Shaping a nanobody against an iron-sulfur cluster assembly accessory protein

The target is an iron-sulfur cluster assembly accessory protein from Spirulinaceae, or possibly one domain of it: MVVLSTTAAREIRRLQSLRGQADSVLRLRVASGGCAAWHYVLEWVAAAAPDDCIYLSEGMQIVVDPGSDRHIQALRLDYAEDLMGGGFRFENPQATTTCSCGNSFSR

The starting binder is a 116-residue nanobody, numbered sequentially rather than by an antibody scheme: QVQLQESGGGLVQAGGSLRLSCVASGRISSSTLMVWFRQAPGKERKFVAAIQRGQTVYAESVKGRFTISRDNAKNTVHLQMNSLKPEDTAVYYCHSQDHYKGEAYWGKGTQVTVSS

This is the structural model for those sequences.
């Protein structure tokens, strides 16, 4: 399950408009590495793939590949201005540790 | 196990309307994600619209023309397609995802052909 806060959804729409990518879809990916075992990647893709896990939040579609989905069973994505990299925050109850940057985790 | 069956496809002139239905044979809760995809000849299957717990999302190419809706009593999802264009010609597939059970299902598809 992936949920966006209202502020995260607003920022995602703003970035999508700024990049001229109104037809693109937000992908959340979990990749190995970073300061912990895994880190989150947000990217824009042309379309949801047939095998994607699809989440709806705040009137937006978020797609997650099957490999990444097993790491994020209850993720909340928030946005705030803070010290750690431009404002997006990943709240993952499944993470046992989170790196000080907030962008990497282990289970 | 859930089986999905689409209906309501056919041939229609540009500017016309069609209403697709997807009936599920097994129980589907309001929290089950229901999706319409479409596949034009020689193209990849593409997202059209989705509904979950009353939230709806549409592909930009169909926003304002198509409406997804759900009748939980009949275990049915609909796609109302208005102002149809030749570009909408495709096989339309019903798809479900249940994230708690880790289950996903596909219908067999229904052909929609929009003539100019």
């Amino acid at each position: 399950m992936v949920v966006l806060s209202t502020t995260a959804a607003r920022e995602i729409r703003r970035l999508q408009s700024l990049r001229g990518q109104a037809d693109s879809v937000l992908r959340l990916r979990v990749a190995s590495g970073g300061c912990a075992a895994w880190h989150y990647v947000l990217e824009w893709v042309a379309a949801a793939a047939p095998d994607d896990c699809i989440y709806l939040s705040e009137g937006m579609q978020i797609v997650v590949d099957p490999g990444s989905d097993r790491h994020i069973q209850a993720l909340r994505l928030d946005y705030a201005e803070d010290l750690m990299g431009g404002g997006f925050r990943f709240e993952n109850p499944q993470a046992t540790t989170t790196c000080s940057c907030g962008n990497s985790f282990s289970r | 196990q859930v089986q999905l069956q689409e209906s309501g496809g056919g041939l229609v002139q540009a500017g016309g309307s069609l209403r697709l239905s997807c009936v599920a044979s097994g129980r589907i809760s309001s929290s089950t994600l229901m999706v319409w995809f479409r596949q034009a000849p020689g193209k990849e299957r593409k997202f059209v619209a989705a509904i979950q717990r009353g939230q709806t999302v549409y592909a930009e190419s169909v926003k304002g023309r198509f409406t997804i809706s759900r009748d939980n009593a009949k275990n049915t999802v609909h796609l109302q397609m208005n102002s149809l264009k030749p570009e909408d010609t495709a096989v339309y597939y019903c798809h479900s995802q249940d994230h708690y059970k880790g289950e996903a299902y596909w219908g067999k598809g229904t052909q929609v052909t929009v003539s100019s």

The site centers on the target's C53–S57 strand and its flanking loops. The binder's L33, F37, A50 and V57 cover the hydrophobic target residues I54 and L56. In CDR3, Q97 and H99 hydrogen-bond to the target backbone near the start of the strand, while Q55 in CDR2 bonds to the backbone of target E58 beyond its far end. All structures and outcomes here are computed, not measured. Each mutant is built on the current lead, the best design so far, and compared with it.

The first mutant carries Y100S, at a CDR3 tyrosine with no stable target contact. It ranks higher and becomes the current lead. Serine makes no lasting contact either, and binder Q55 loses its bond to target E58, so the contacts do not explain the predicted gain.

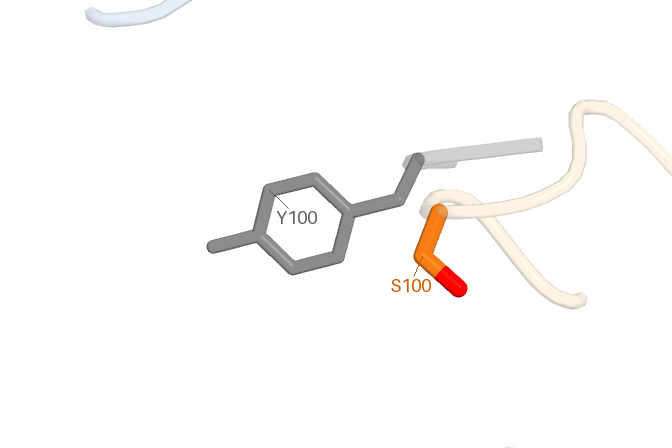
Y100S, with no target residue near enough to draw; close-ups show old side chains in gray, new ones in orange and target residues in blue. Here and below, any dashes link polar atoms that lie close in one sampled model; only those that persist from model to model count as bonds in the text.

L33V shortens a CDR1 side chain that rests on target I54 and L56. Computed binding goes up, and the change is kept. Valine touches only I54, but binder V35 now joins it there, and binder F37 reaches target A49 and P50. Contacts with target G59 and A22 fall away. The smaller residue probably lets the nanobody's framework settle closer to the strand and the loop before it.

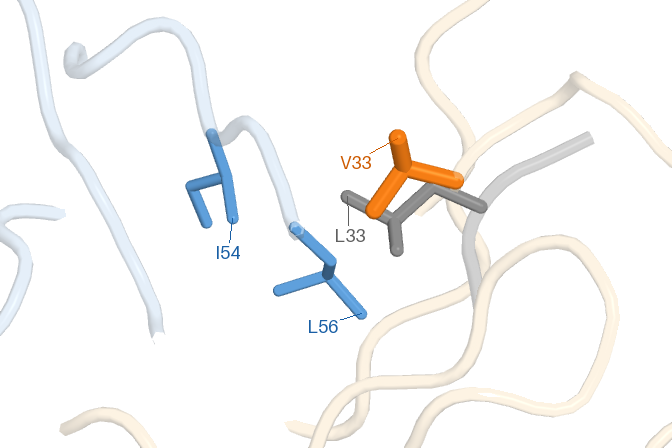
L33V with target I54 and L56.

I51M and T56A together alter CDR2 residues that only graze target L56 and G59, respectively. The ranking holds steady, and neither is adopted. Both new side chains merely brush target L56, and binder Q55 loses a bond to that residue's backbone. These positions seem too peripheral to matter much.

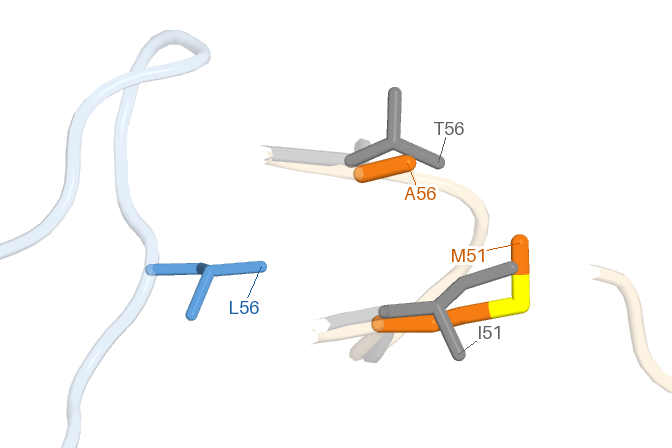
I51M and T56A with target L56.

V33T and V35Y replace the binder valines that lie against target I54. The result is a large predicted loss, with no reliable binding pose. Threonine brings a hydroxyl to a hydrophobic patch, and tyrosine adds a bulky ring where valine fits. Either could spoil the packing, and this mutant cannot separate them.

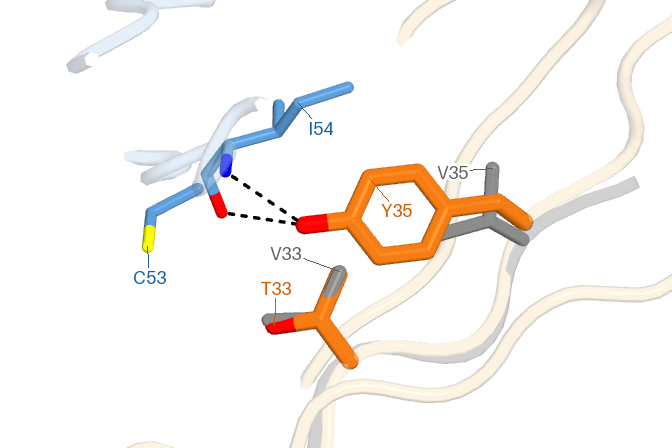
V35Y and V33T with target C53 and I54.

H99R changes the CDR3 histidine that contacts target C53 and Y55 and hydrogen-bonds to the backbone of I54. The modelled interaction gets weaker. Arginine stays against Y55 and forms a salt bridge with target D69, but gives up the C53 contact and the backbone bond. A flexible surface ion pair is apparently poor compensation for a close fit to the strand.

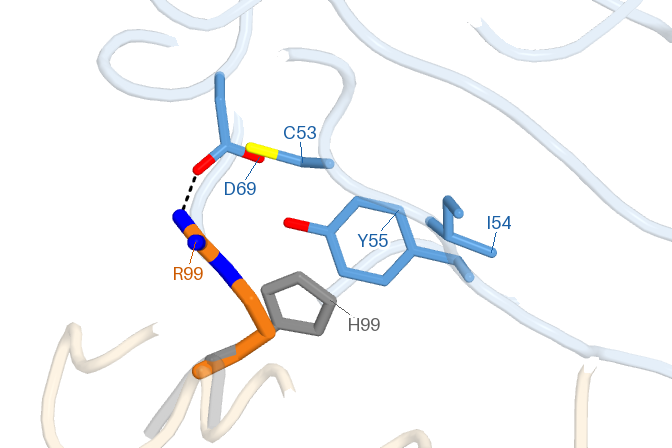
H99R with target C53, I54, Y55 and D69.

T32V swaps a hydroxyl for a methyl group at a CDR1 position with no consistent target contact. Computed binding is unchanged, and threonine stays. Valine also fails to engage the target, which likely explains the indifference.

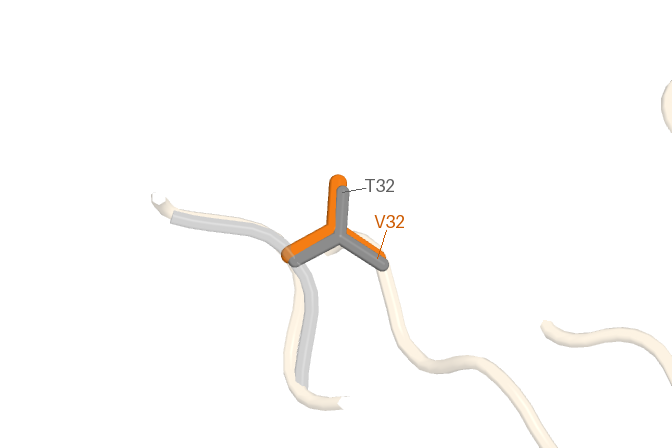
T32V, with no target residue in drawing range.

The next mutant combines R53K, at a CDR2 residue that skims target M1, with H99Y, at the histidine bonded to target I54. It ranks far lower, and no trustworthy pose emerges. H99Y is the likelier cause, since tyrosine is larger and lacks histidine's ring nitrogens, but the two changes are not tested apart.

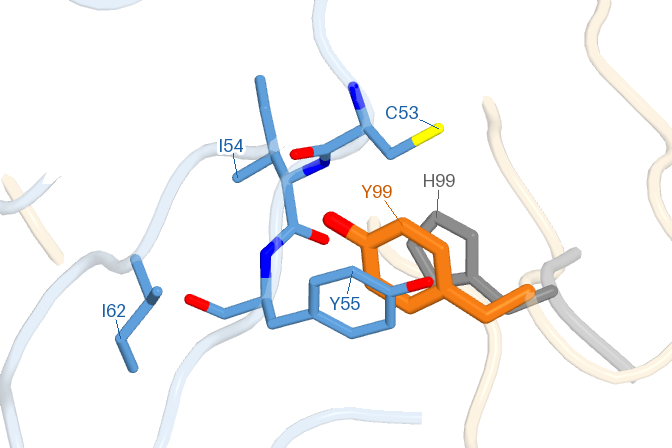
H99Y with target C53, I54, Y55 and I62, the two designs superposed.

K101R exchanges one positive residue for another at a CDR3 position that has no settled contact with the target. The mutant ranks level with the current lead and is set aside. Arginine finds no partner either, so its extra hydrogen-bond donors appear to go unused.

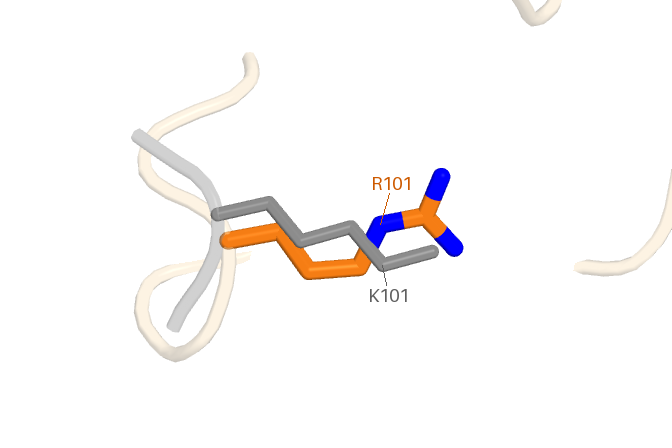
K101R, with no target residue close enough to show.

K101R is then paired with A104R, at another CDR3 residue without a regular target contact. The modelled interaction gets stronger, and both changes enter the current lead. R101 remains free, whereas R104 lies against target D51 and hydrogen-bonds to the backbone of P50, D51 and D52. Because K101R alone is neutral, the credit most likely belongs to A104R. Arginine is long enough to reach this acidic loop, and its guanidinium group suits the backbone carbonyls.

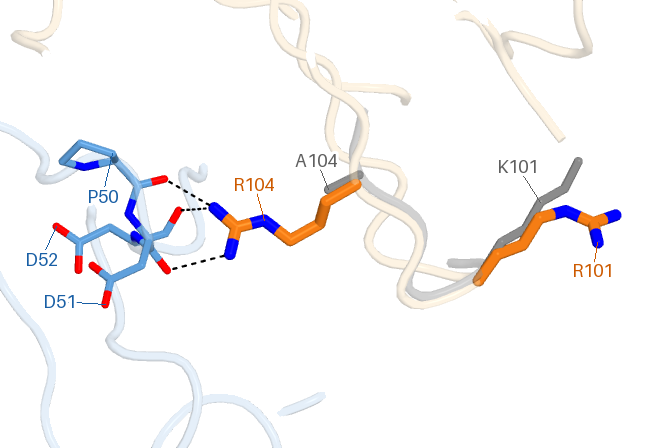
A104R and K101R with target P50, D51 and D52.

R104F puts an aromatic ring in place of the arginine bonded to that target loop. Computed binding drops sharply. The nanobody adopts a different pose, with F104 against target T98, outside the original site. Phenylalanine has neither charge nor side-chain donors, so it presumably cannot hold the loop.

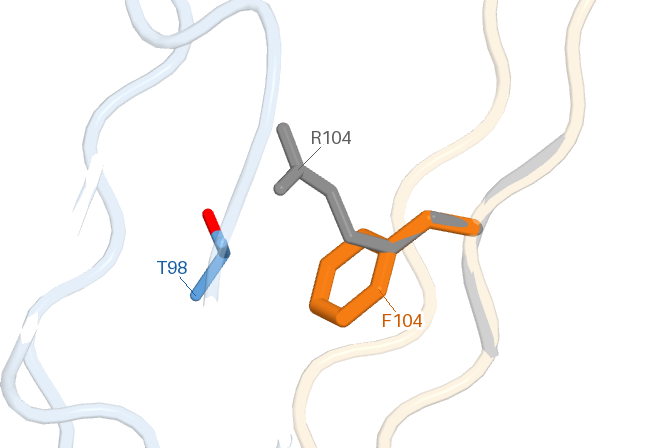
R104F with target T98, the two designs superposed.

R53M removes the charge from the binder residue that lightly touches target M1. There is no predicted gain or loss, and arginine is retained. Methionine has no stable contact, suggesting that this position contributes little. That adds to the suspicion that H99Y caused the earlier loss.

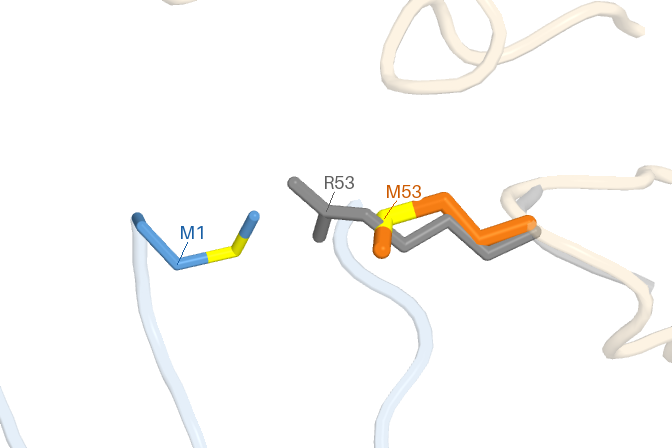
R53M with target M1.

V57I enlarges a CDR2 side chain that sits against target L56, M60 and Q61. The ranking is about the same, so valine stays. Isoleucine keeps the same partners, while binder Q55 slips off target S57. The extra carbon seems to fit without adding anything useful.

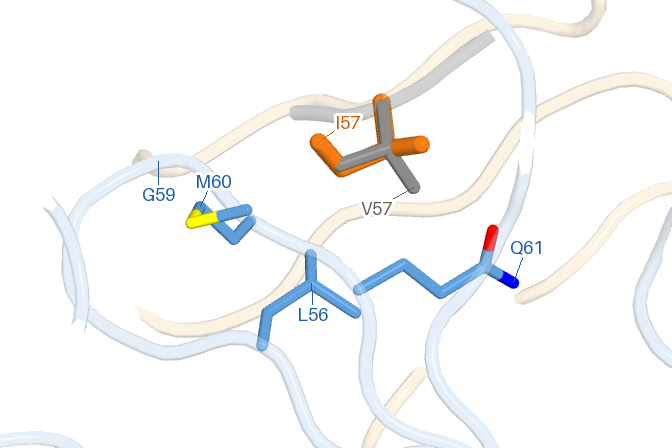
V57I with target L56, G59, M60 and Q61.

Q55Y replaces a binder glutamine that, in the current lead, touches target L56 and S57 and hydrogen-bonds to the backbone of L56, E58 and G59. The modelled interaction is comparable, and the change is not kept. The tyrosine loses those bonds but lies across L56, E58 and G59. Its broad ring may make up in packing what it gives up in polar contacts.

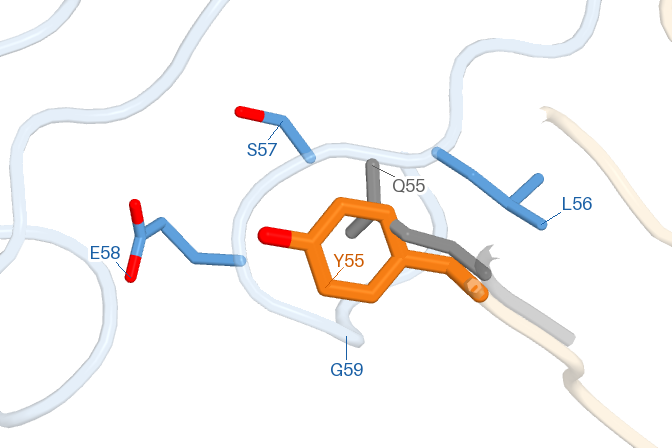
Q55Y with target L56, S57, E58 and G59.

Q97S and R104S shorten two CDR3 residues at once. Q97 touches target C53 and bonds to the backbone of D52 and I54, while R104 bonds to the P50–D52 loop. The mutant ranks much lower and has no dependable pose. Serine can form hydrogen bonds but is probably too short for these, although the loss cannot be divided between the changes.

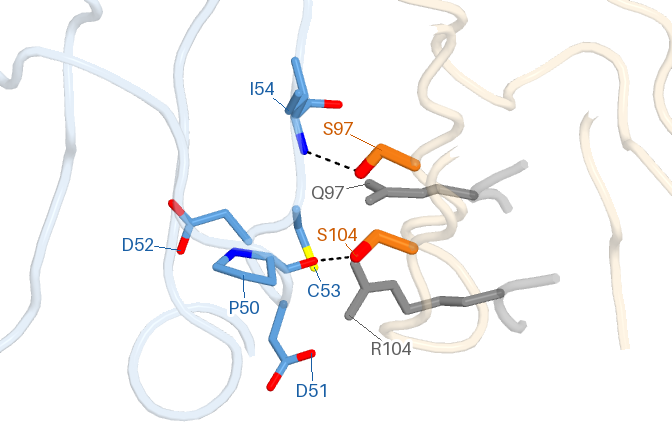
Q97S and R104S with target residues P50 to I54.

I51L rearranges the branching of a binder side chain at the fringe of target L56. Computed binding stays level, and isoleucine remains. Leucine makes the same faint contact, and neighboring binder A50 comes to rest on L56. As with methionine, this position appears tolerant of another hydrophobic shape.

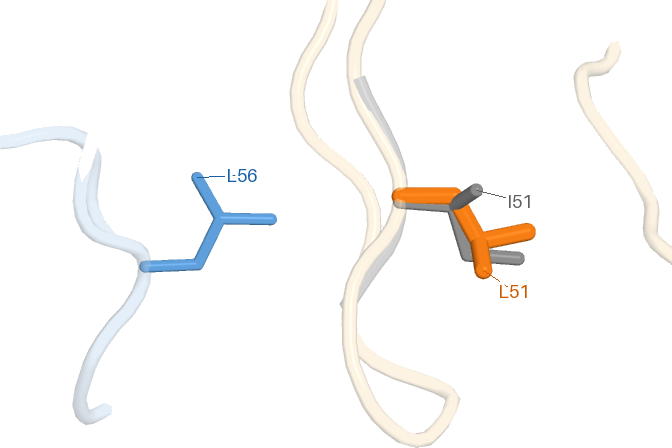
I51L with target L56.

R104K substitutes lysine for the arginine that bonds to target P50, D51 and D52. The mutant ranks alongside the current lead without displacing it. Lysine keeps the backbone bond to D51 and lies against target C53. Set beside alanine and phenylalanine, this suggests that a long, positive hydrogen-bond donor matters more than arginine's full network.

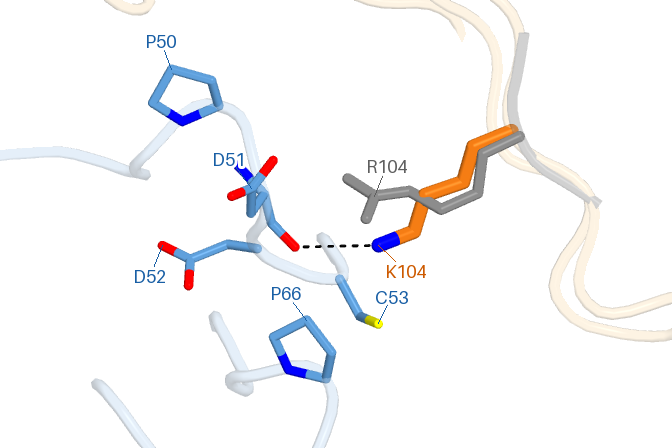
R104K with target residues P50 to C53 and P66.

Q97T changes only the binder glutamine that bonds to target D52 and I54 and touches C53. The predicted loss is large, and no convincing pose is found. Threonine is short and branched, and likely cannot span the gap that glutamine's amide bridges. Replacing Q97 is thus enough to upset the modelled complex, even with R104 present.

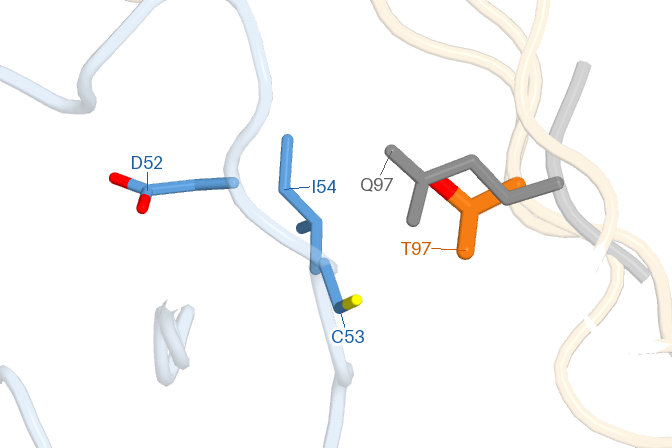
Q97T with target D52, C53 and I54.

V57G and R104G strip away the binder side chains that meet target L56, M60 and Q61 on one side and the P50–D52 loop on the other. The modelled interaction gets much weaker. G57 only skims L56 and Q61, and G104 has no steady partner. Binder Y58 and E60 gain backbone bonds to target Q61 and A22, but binder Q52 and Q55 lose contacts with target L56. Both ends of the interface seem to loosen, and neither change can be blamed alone.

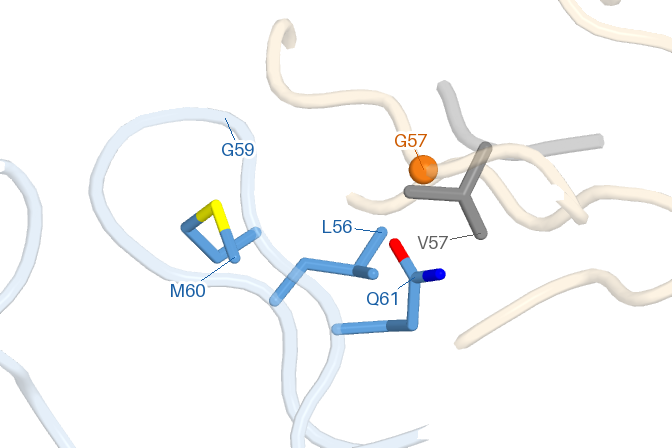
V57G with target L56, G59, M60 and Q61.

V57F places a ring where the binder's valine meets target L56, M60 and Q61. Computed binding is essentially unchanged, and valine is kept. Phenylalanine leaves L56 and M60, stays on Q61 and reaches target V25, apparently trading one hydrophobic contact area for another.

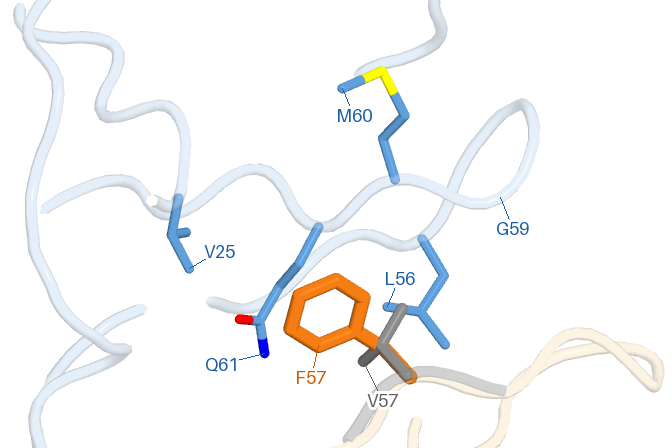
V57F with target V25, L56, G59, M60 and Q61.

The best design carries L33V, Y100S, K101R and A104R, and ranks far above the start with a confidently predicted interface: QVQLQESGGGLVQAGGSLRLSCVASGRISSSTVMVWFRQAPGKERKFVAAIQRGQTVYAESVKGRFTISRDNAKNTVHLQMNSLKPEDTAVYYCHSQDHSRGERYWGKGTQVTVSS

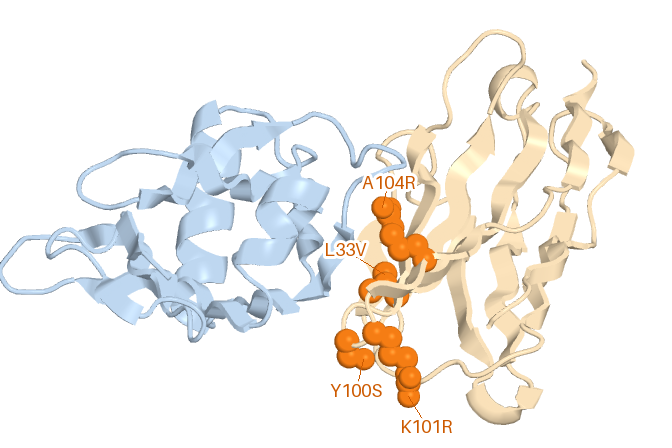
The final complex, with the target in pale blue, the binder in pale orange and side chains that differ from the start as orange spheres.

The predictions favor a binder that covers the target's strand with compact hydrophobic residues and hydrogen-bonds to its backbone. Target I54 is best served by binder V33 and V35, supported by F37 and F47; introducing a hydroxyl and a bulky ring there together is strongly disfavored. Binder Q97 and H99 supply backbone bonds around target D52 and I54, and appear to need their particular reach and shape. Position 104 calls for a long, positive donor, arginine or lysine, facing the target's P50–D52 loop.

Near target L56 to Q61, the predictions are more permissive: binder position 57 accepts valine, isoleucine or phenylalanine, and position 55 glutamine or tyrosine. Binder positions 32, 51, 53, 56 and 101 show little preference among the residues tried, while serine is favored over tyrosine at 100 for no evident reason. The changes to avoid are shortening Q97, trading the backbone bond of H99 for a salt bridge, placing phenylalanine at 104, and removing the side chains at 57 and 104 together.